Biochemist: The target is a Rieske domain-containing protein from Pseudomonadota, possibly one domain of a longer chain. Its sequence is: MTLVKVCKVVELPPGEMLGIESPDLPPVVVYNVDGEFFATSNVCSHAVAMLSDGYLEGDQIECPMHGGMFSVRTGEPTHFPCVEAIATFPVEVKDGEVFIDAP
The binder is a 93-residue minibinder, and the starting design reads: PEELLRFFDREIAGLPLTDRERRDMRAAVRRRHRRGEERGLSEAEIAEELAELFINFIEAPYEIRREEGRPDADAEREAIIAAFREDFAAFRQ
Where does it sit on the target?

Structural biologist: Two binder helices cover the site. On helix 2, Arg31, Arg32, Arg34 and Arg35 form salt bridges with the target's Glu57 and Glu62, and Arg32 also packs on Tyr55. Glu21 and Asp24, on the same helix, pack on the target's Phe80. Helix 3 is mostly nonpolar here: Leu53 packs on His66, Phe57 on Phe80 and Pro81, Ala60 on His46 and Pro81, Pro61 on Phe80, and Ile64 on Val83. Asn56 adds a hydrogen bond to the backbone of Met65. The structures and the binding outcomes we discuss are all computed, not measured, so whether any of these designs really binds is unknown.

Biochemist: Start with Pro61 on helix 3. What does P61L do to predicted binding?

Structural biologist: It strengthens it, according to the predictions, so P61L becomes the current lead. Pro61 packs on the target's Phe80, and Leu61 keeps that contact. Nearby, Ala60 now also reaches His66, Glu63 packs on His46, and Ile64 touches Pro81. Leucine is a flexible nonpolar side chain that suits an aromatic neighbor, and it probably lets this stretch of helix settle more closely on the target.

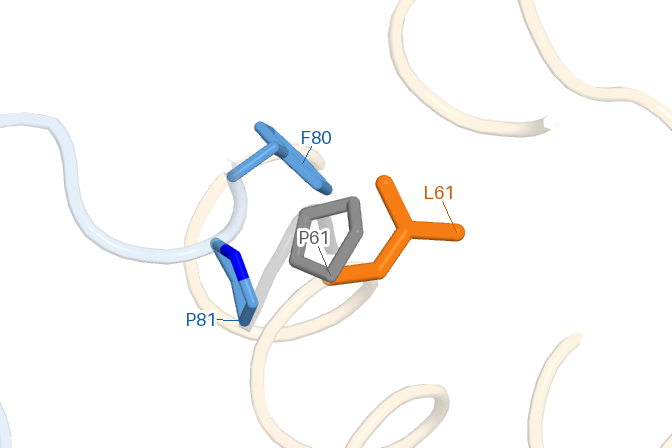
Close-up of P61L, with the old side chain in gray, the new one in orange, and the target's Phe80 and Pro81 in blue. Throughout, dashed lines are the polar contacts of just the one model drawn; the text counts only contacts that most of the models share.

Biochemist: Next, R34N on helix 2 plus A60K on helix 3. Does this double mutant weaken or strengthen the modelled association with the target?

Structural biologist: It does neither; predicted binding is about the same, and the current lead stays. Arg34 loses its salt bridge with the target's Glu57, and Asn34 has no steady contact. Lys60 still packs on His66 and Pro81 but gives up Ala60's contact with His46, and Glu63 lets go of His46 too. Arg35 still lies against Glu57, which may be why losing one arginine costs so little.

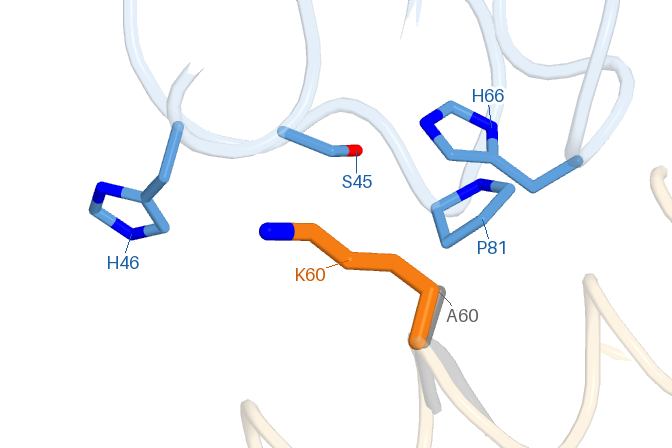
Close-up of A60K beside the target's Ser45, His46, His66 and Pro81.

Biochemist: E21H plus F57V puts an imidazole on helix 2 and a smaller nonpolar side chain on helix 3. Does it enhance predicted binding?

Structural biologist: No, predicted binding is essentially unaltered, and the lead is unchanged. His21 packs on the target's Phe80 just as Glu21 does. Phe57 packs on Phe80 and Pro81; Val57 keeps Phe80 and swaps Pro81 for His66. Ile64 loses Phe80 and Pro81, while Leu17 gains Phe80 and Arg32 gains Pro64. Valine is still nonpolar, so the patch probably stays covered, if differently.

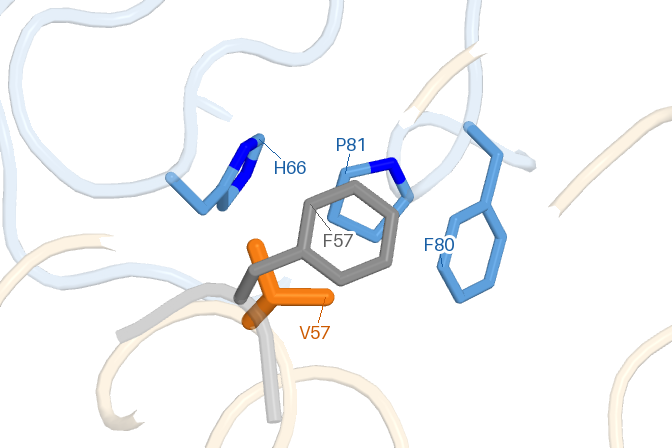
Close-up of F57V beside the target's His66, Phe80 and Pro81.

Biochemist: Now R32V plus F57R, which removes a positive charge from helix 2 and adds one to helix 3. Could you give me your best estimate: stronger, weaker or preserved binding?

Structural biologist: Much weaker, by this estimate, so neither substitution is kept. In the current lead, Arg32 packs on the target's Tyr55, pairs with Glu62 and hydrogen-bonds to the backbone of Cys63 and Pro64, while Phe57 packs on Phe80 and Pro81. The mutant's placement on the target can't be modelled reliably, so there are no new contacts to read. Valine can't replace arginine's charge, and arginine is a poor match for a nonpolar patch, but the pair doesn't show which change matters more.

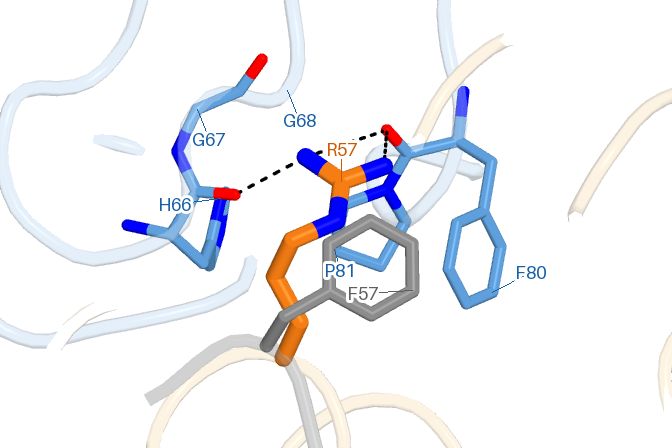
Close-up of F57R beside the target's His66, Gly67, Gly68, Phe80 and Pro81.

Biochemist: True or false: with E21D plus R31M, both on helix 2, the binder is predicted to bind less well than the current lead.

Structural biologist: True, and by a wide margin. Asp21 still packs on the target's Phe80, so little changes there. Arg31 has a salt bridge with Glu62, a hydrogen bond to the backbone of Gly67 and packing on Met69. Met31 keeps Met69 and touches Glu57, but the polar contacts are gone. Methionine has no charge to offer Glu62, which probably accounts for much of the loss, though the two substitutions were not separated.

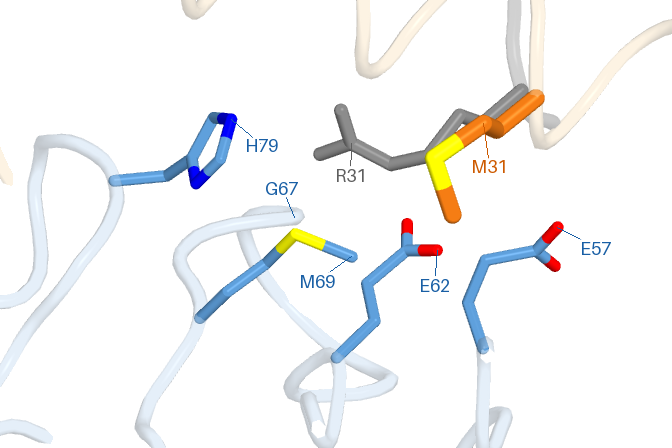
Close-up of R31M, from the mutant with E21D, beside the target's Glu57, Glu62, Gly67, Met69 and His79.

Biochemist: R31M again, this time with F57L on helix 3. What happens to predicted binding?

Structural biologist: It weakens badly, and the current lead stands. Met31 packs only on the target's Met69, without the salt bridge to Glu62 or the hydrogen bond to the Gly67 backbone. Leu57 keeps Pro81 but trades Phe80 for His66, and Glu63 loses His46. The missing charge at position 31 is the likelier culprit, since a nonpolar side chain remains at 57, but that is an inference from a double mutant.

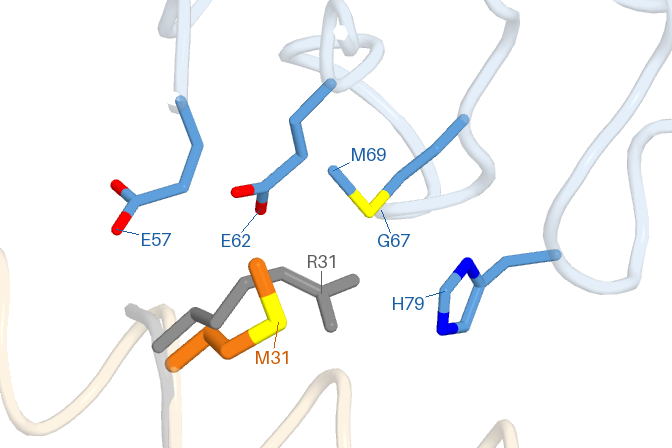
Close-up of R31M, from the mutant with F57L, beside the target's Glu57, Glu62, Gly67, Met69 and His79.

Biochemist: What if position 31 stays polar? With R31Q plus R35L, does the modelled association get weaker or stronger?

Structural biologist: Much weaker. Gln31 makes a hydrogen bond to the target's Glu62 and packs on Glu57, but it has no salt bridge and loses Gly67 and Met69. Arg35 packs on Tyr55 and pairs with Glu57; Leu35 keeps only Tyr55. Two positive charges facing an acidic patch are gone at once, which plausibly explains the size of the drop, but not each one's share.

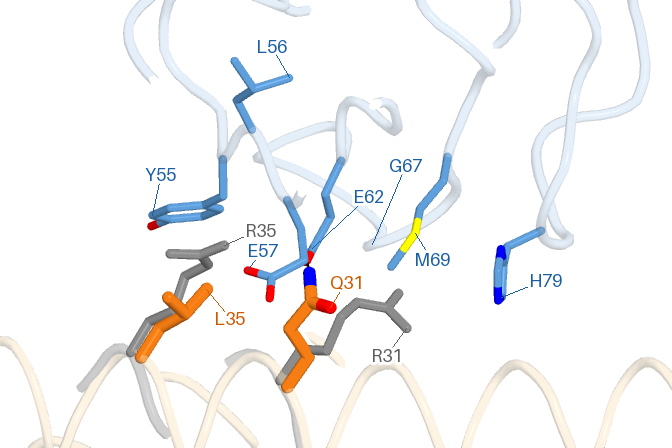
Close-up of R31Q and R35L beside the target's Tyr55, Leu56, Glu57, Glu62, Gly67, Met69 and His79.

Biochemist: A83D is on helix 4, away from the target. Does it enhance predicted binding?

Structural biologist: No, predicted binding holds steady, so Ala83 stays in the lead. Neither Ala83 nor Asp83 has a steady contact with the target. The model does shift elsewhere: Arg20 picks up Phe80, while Leu61 and Ile64 lose it and Glu63 loses His46. With the outcome unchanged, those shifts are a warning against reading too much into any single packing contact.

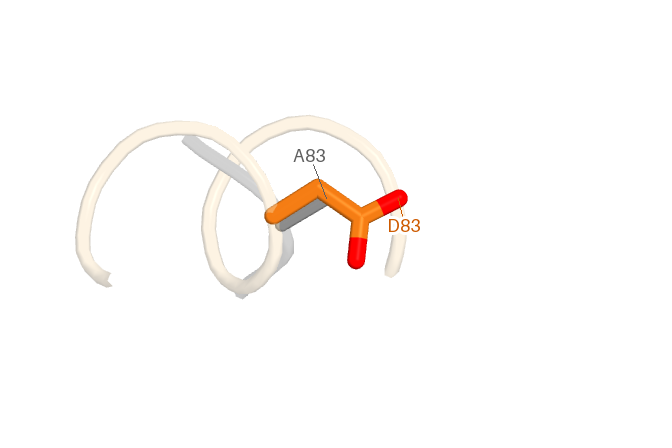
Close-up of A83D, with no target residue close enough to be drawn.

Biochemist: R31K changes one residue and keeps the positive charge. Your best estimate?

Structural biologist: Weaker, by this estimate, though the drop is smaller than in the mutants carrying methionine or glutamine there. Lys31 makes only marginal contact with the target's Glu57, Glu62, Met69 and His79, in place of Arg31's salt bridge, backbone hydrogen bond and packing. Charge alone seems not to be enough; arginine's larger, multiply hydrogen-bonding head group probably suits this spot better.

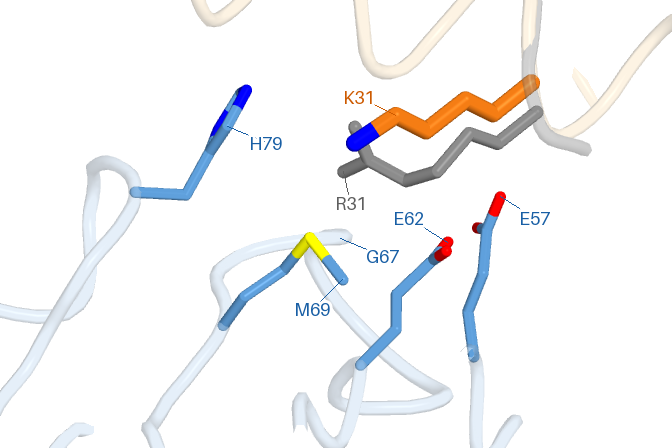
Close-up of R31K beside the target's Glu57, Glu62, Gly67, Met69 and His79.

Biochemist: Now helix 3, with L53A plus E63D, both shortening a side chain. True or false: predicted binding falls below the current lead's?

Structural biologist: True, it falls a long way. Leu53 packs on the target's His66, and Ala53 has no steady contact. Glu63 packs on and hydrogen-bonds to His46, whereas Asp63 only grazes it. Arg32 also loses Tyr55. Both new side chains are probably too short to reach, and the pair leaves their separate costs open.

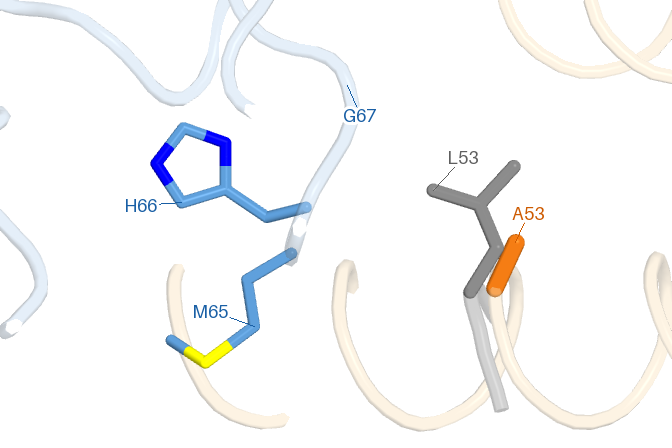
Close-up of L53A beside the target's Met65, His66 and Gly67.

Biochemist: Then go larger: L53W, together with E21V on helix 2. What does that do to predicted binding?

Structural biologist: It weakens it severely, despite good-looking local contacts. Trp53 packs on the target's His66 and hydrogen-bonds to its backbone, and Val21 still packs on Phe80. The losses are elsewhere: Asp24 leaves Phe80, Arg31 leaves Met69 and Arg32 leaves Tyr55. One reading is that tryptophan's bulk disturbs the fit of helix 2, but E21V may contribute.

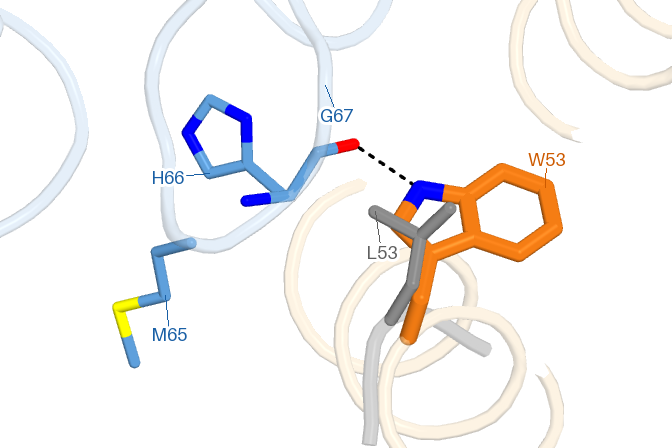
Close-up of L53W beside the target's Met65, His66 and Gly67.

Biochemist: F57A trims the helix 3 phenylalanine, with nothing else changed. Is the modelled association weaker or stronger?

Structural biologist: Weaker, so Phe57 stays. It packs on the target's Phe80 and Pro81, while Ala57 makes only slight contact with His66 and Pro81. Ile64 loses Phe80 and Glu63 loses His46; new packing by Arg31 on Glu57 and Arg32 on Pro64 doesn't make up for it. Alanine is probably too small to cover the patch that valine could still reach.

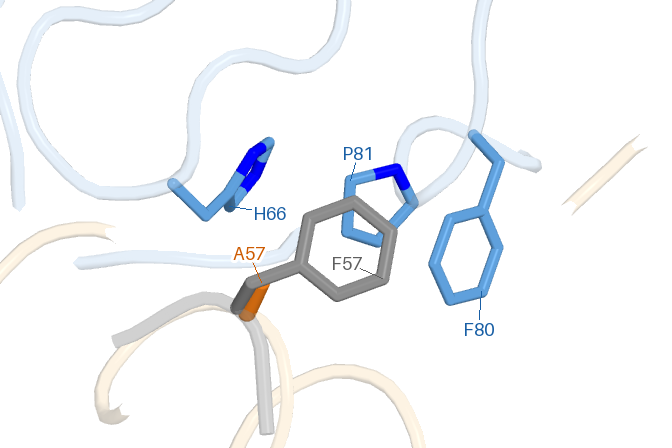
Close-up of F57A beside the target's His66, Phe80 and Pro81.

Biochemist: L53H, alone, puts a polar ring at position 53. Does it enhance predicted binding?

Structural biologist: No, it reduces it sharply. Leu53's packing on the target's His66 disappears, and His53 has only a faint contact with Met65. Asn56 loses its packing on His66, and Arg32 loses Tyr55. With no second substitution to blame, position 53 itself matters in the predictions, and a polar ring is probably a poor stand-in for a nonpolar side chain.

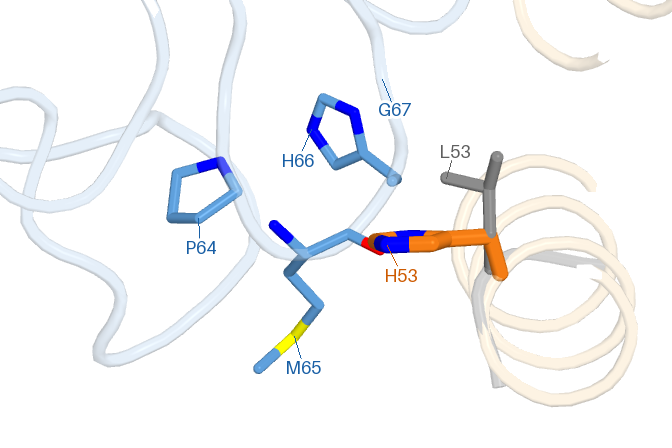
Close-up of L53H beside the target's Pro64, Met65, His66 and Gly67.

Biochemist: D24H on helix 2 plus N56F on helix 3: stronger, weaker or preserved, by your estimate?

Structural biologist: Far weaker. His24 keeps everything Asp24 has: packing on the target's His79 and Phe80, and the hydrogen bond to the Phe80 backbone. Phe56 still packs on Met65 and His66 but loses Asn56's hydrogen bond to the Met65 backbone, which phenylalanine's side chain cannot form. That loss is the clearest difference, though D24H can't be ruled out as a contributor.

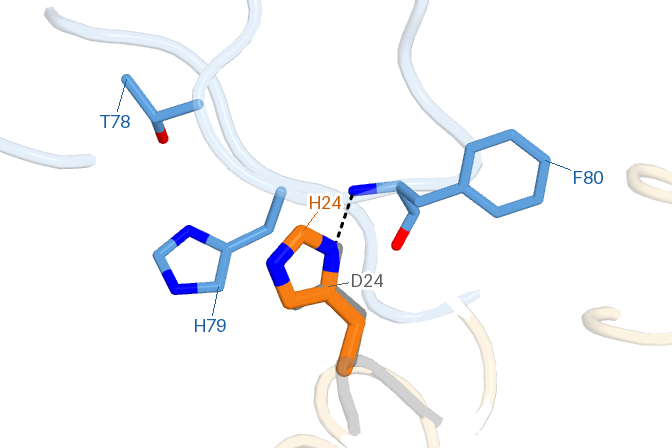
Close-up of D24H beside the target's Thr78, His79 and Phe80.

Biochemist: N56G removes that side chain altogether, and A28M enlarges a helix 2 residue. True or false: this mutant is predicted to bind as well as the current lead?

Structural biologist: False; it binds far less well in the predictions. Met28 packs on the target's Gly67, as Ala28 does. Gly56 makes only slight contact with Met65 and His66, and the backbone hydrogen bond is gone. Glycine has no side chain to make it, which is a likely part of the cause, but the extra bulk at 28 could also hurt.

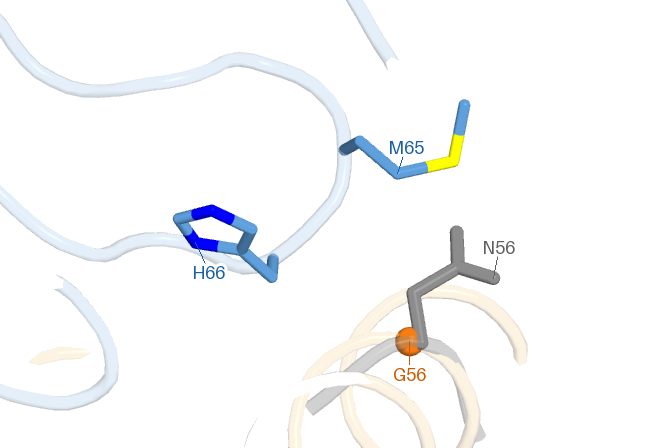
Close-up of N56G beside the target's Met65 and His66.

Biochemist: R23E on helix 2 plus I58T on helix 3 changes two residues that don't touch the target. What happens to predicted binding?

Structural biologist: It strengthens, so both substitutions join P61L in the current lead. Neither position has a steady target contact before or after. Elsewhere, Arg31 adds packing on the target's Glu57, and Glu67 gains a hydrogen bond to His46. Those contacts may help, but they don't really explain the gain, nor show which substitution is responsible.

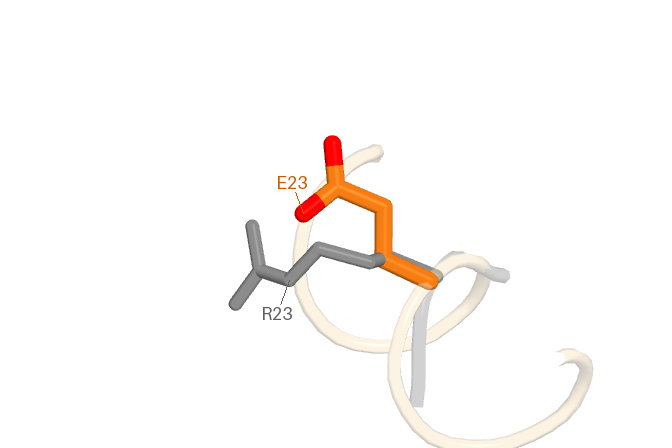
Close-up of R23E, with no target residue close enough to be drawn.

Biochemist: On that new lead, E63Q on helix 3 plus R70L in a loop. Does the modelled association change?

Structural biologist: Not noticeably, so the lead keeps Glu63 and Arg70. Gln63 packs on the target's His46 as Glu63 does, and position 70 has no steady contact either way. Glutamine is close to glutamate in size, so packing there probably doesn't depend on the charge.

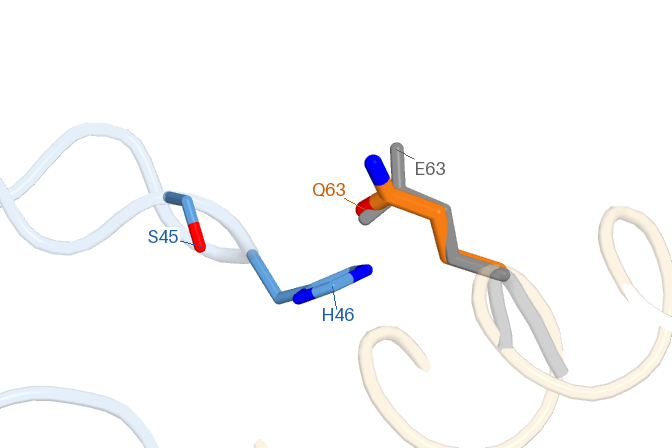
Close-up of E63Q beside the target's Ser45 and His46.

Biochemist: So which design finishes best?

Structural biologist: The one carrying P61L, R23E and I58T, predicted to bind far better than the starting design. Its sequence is: PEELLRFFDREIAGLPLTDREREDMRAAVRRRHRRGEERGLSEAEIAEELAELFINFTEALYEIRREEGRPDADAEREAIIAAFREDFAAFRQ

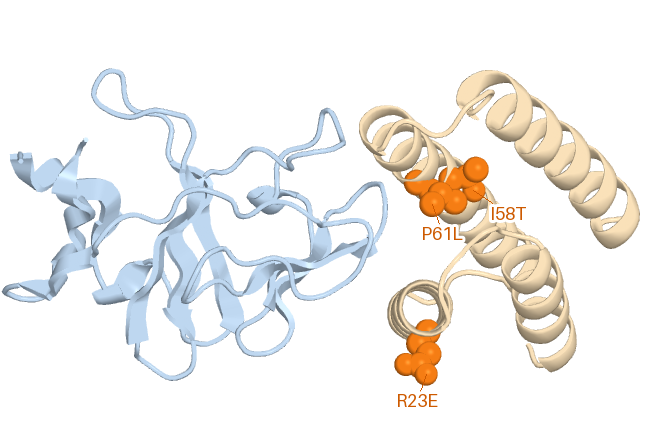
The whole final complex, with the target in pale blue, the binder in pale orange, and the side chains that differ from the start as orange spheres.

Biochemist: What does this target want from a binder, then?

Structural biologist: The predictions favor arginines on helix 2 facing the target's Glu57 and Glu62. Position 31 is the best tested: lysine alone is worse, and the mutants with methionine or glutamine are far worse. Arg32 and Arg35 look important from their contacts, but each was changed only alongside another key residue. Position 34 is more forgiving, since asparagine was tolerated there.

On helix 3, position 53 favors leucine against His66; histidine alone is costly, and the alanine and tryptophan mutants also do badly. Position 57 favors a nonpolar side chain large enough to cover Phe80 and Pro81: valine was tolerated, alanine was not. Leucine suits position 61. Asn56 is worth keeping for its hydrogen bond to the Met65 backbone, though both mutants that lost it carried a second substitution.

What to avoid is losing the charge at 31, shrinking 57 to alanine, or putting a polar ring at 53. Finally, R23E plus I58T shows that residues off the interface can matter in the predictions, even when the contacts don't say why.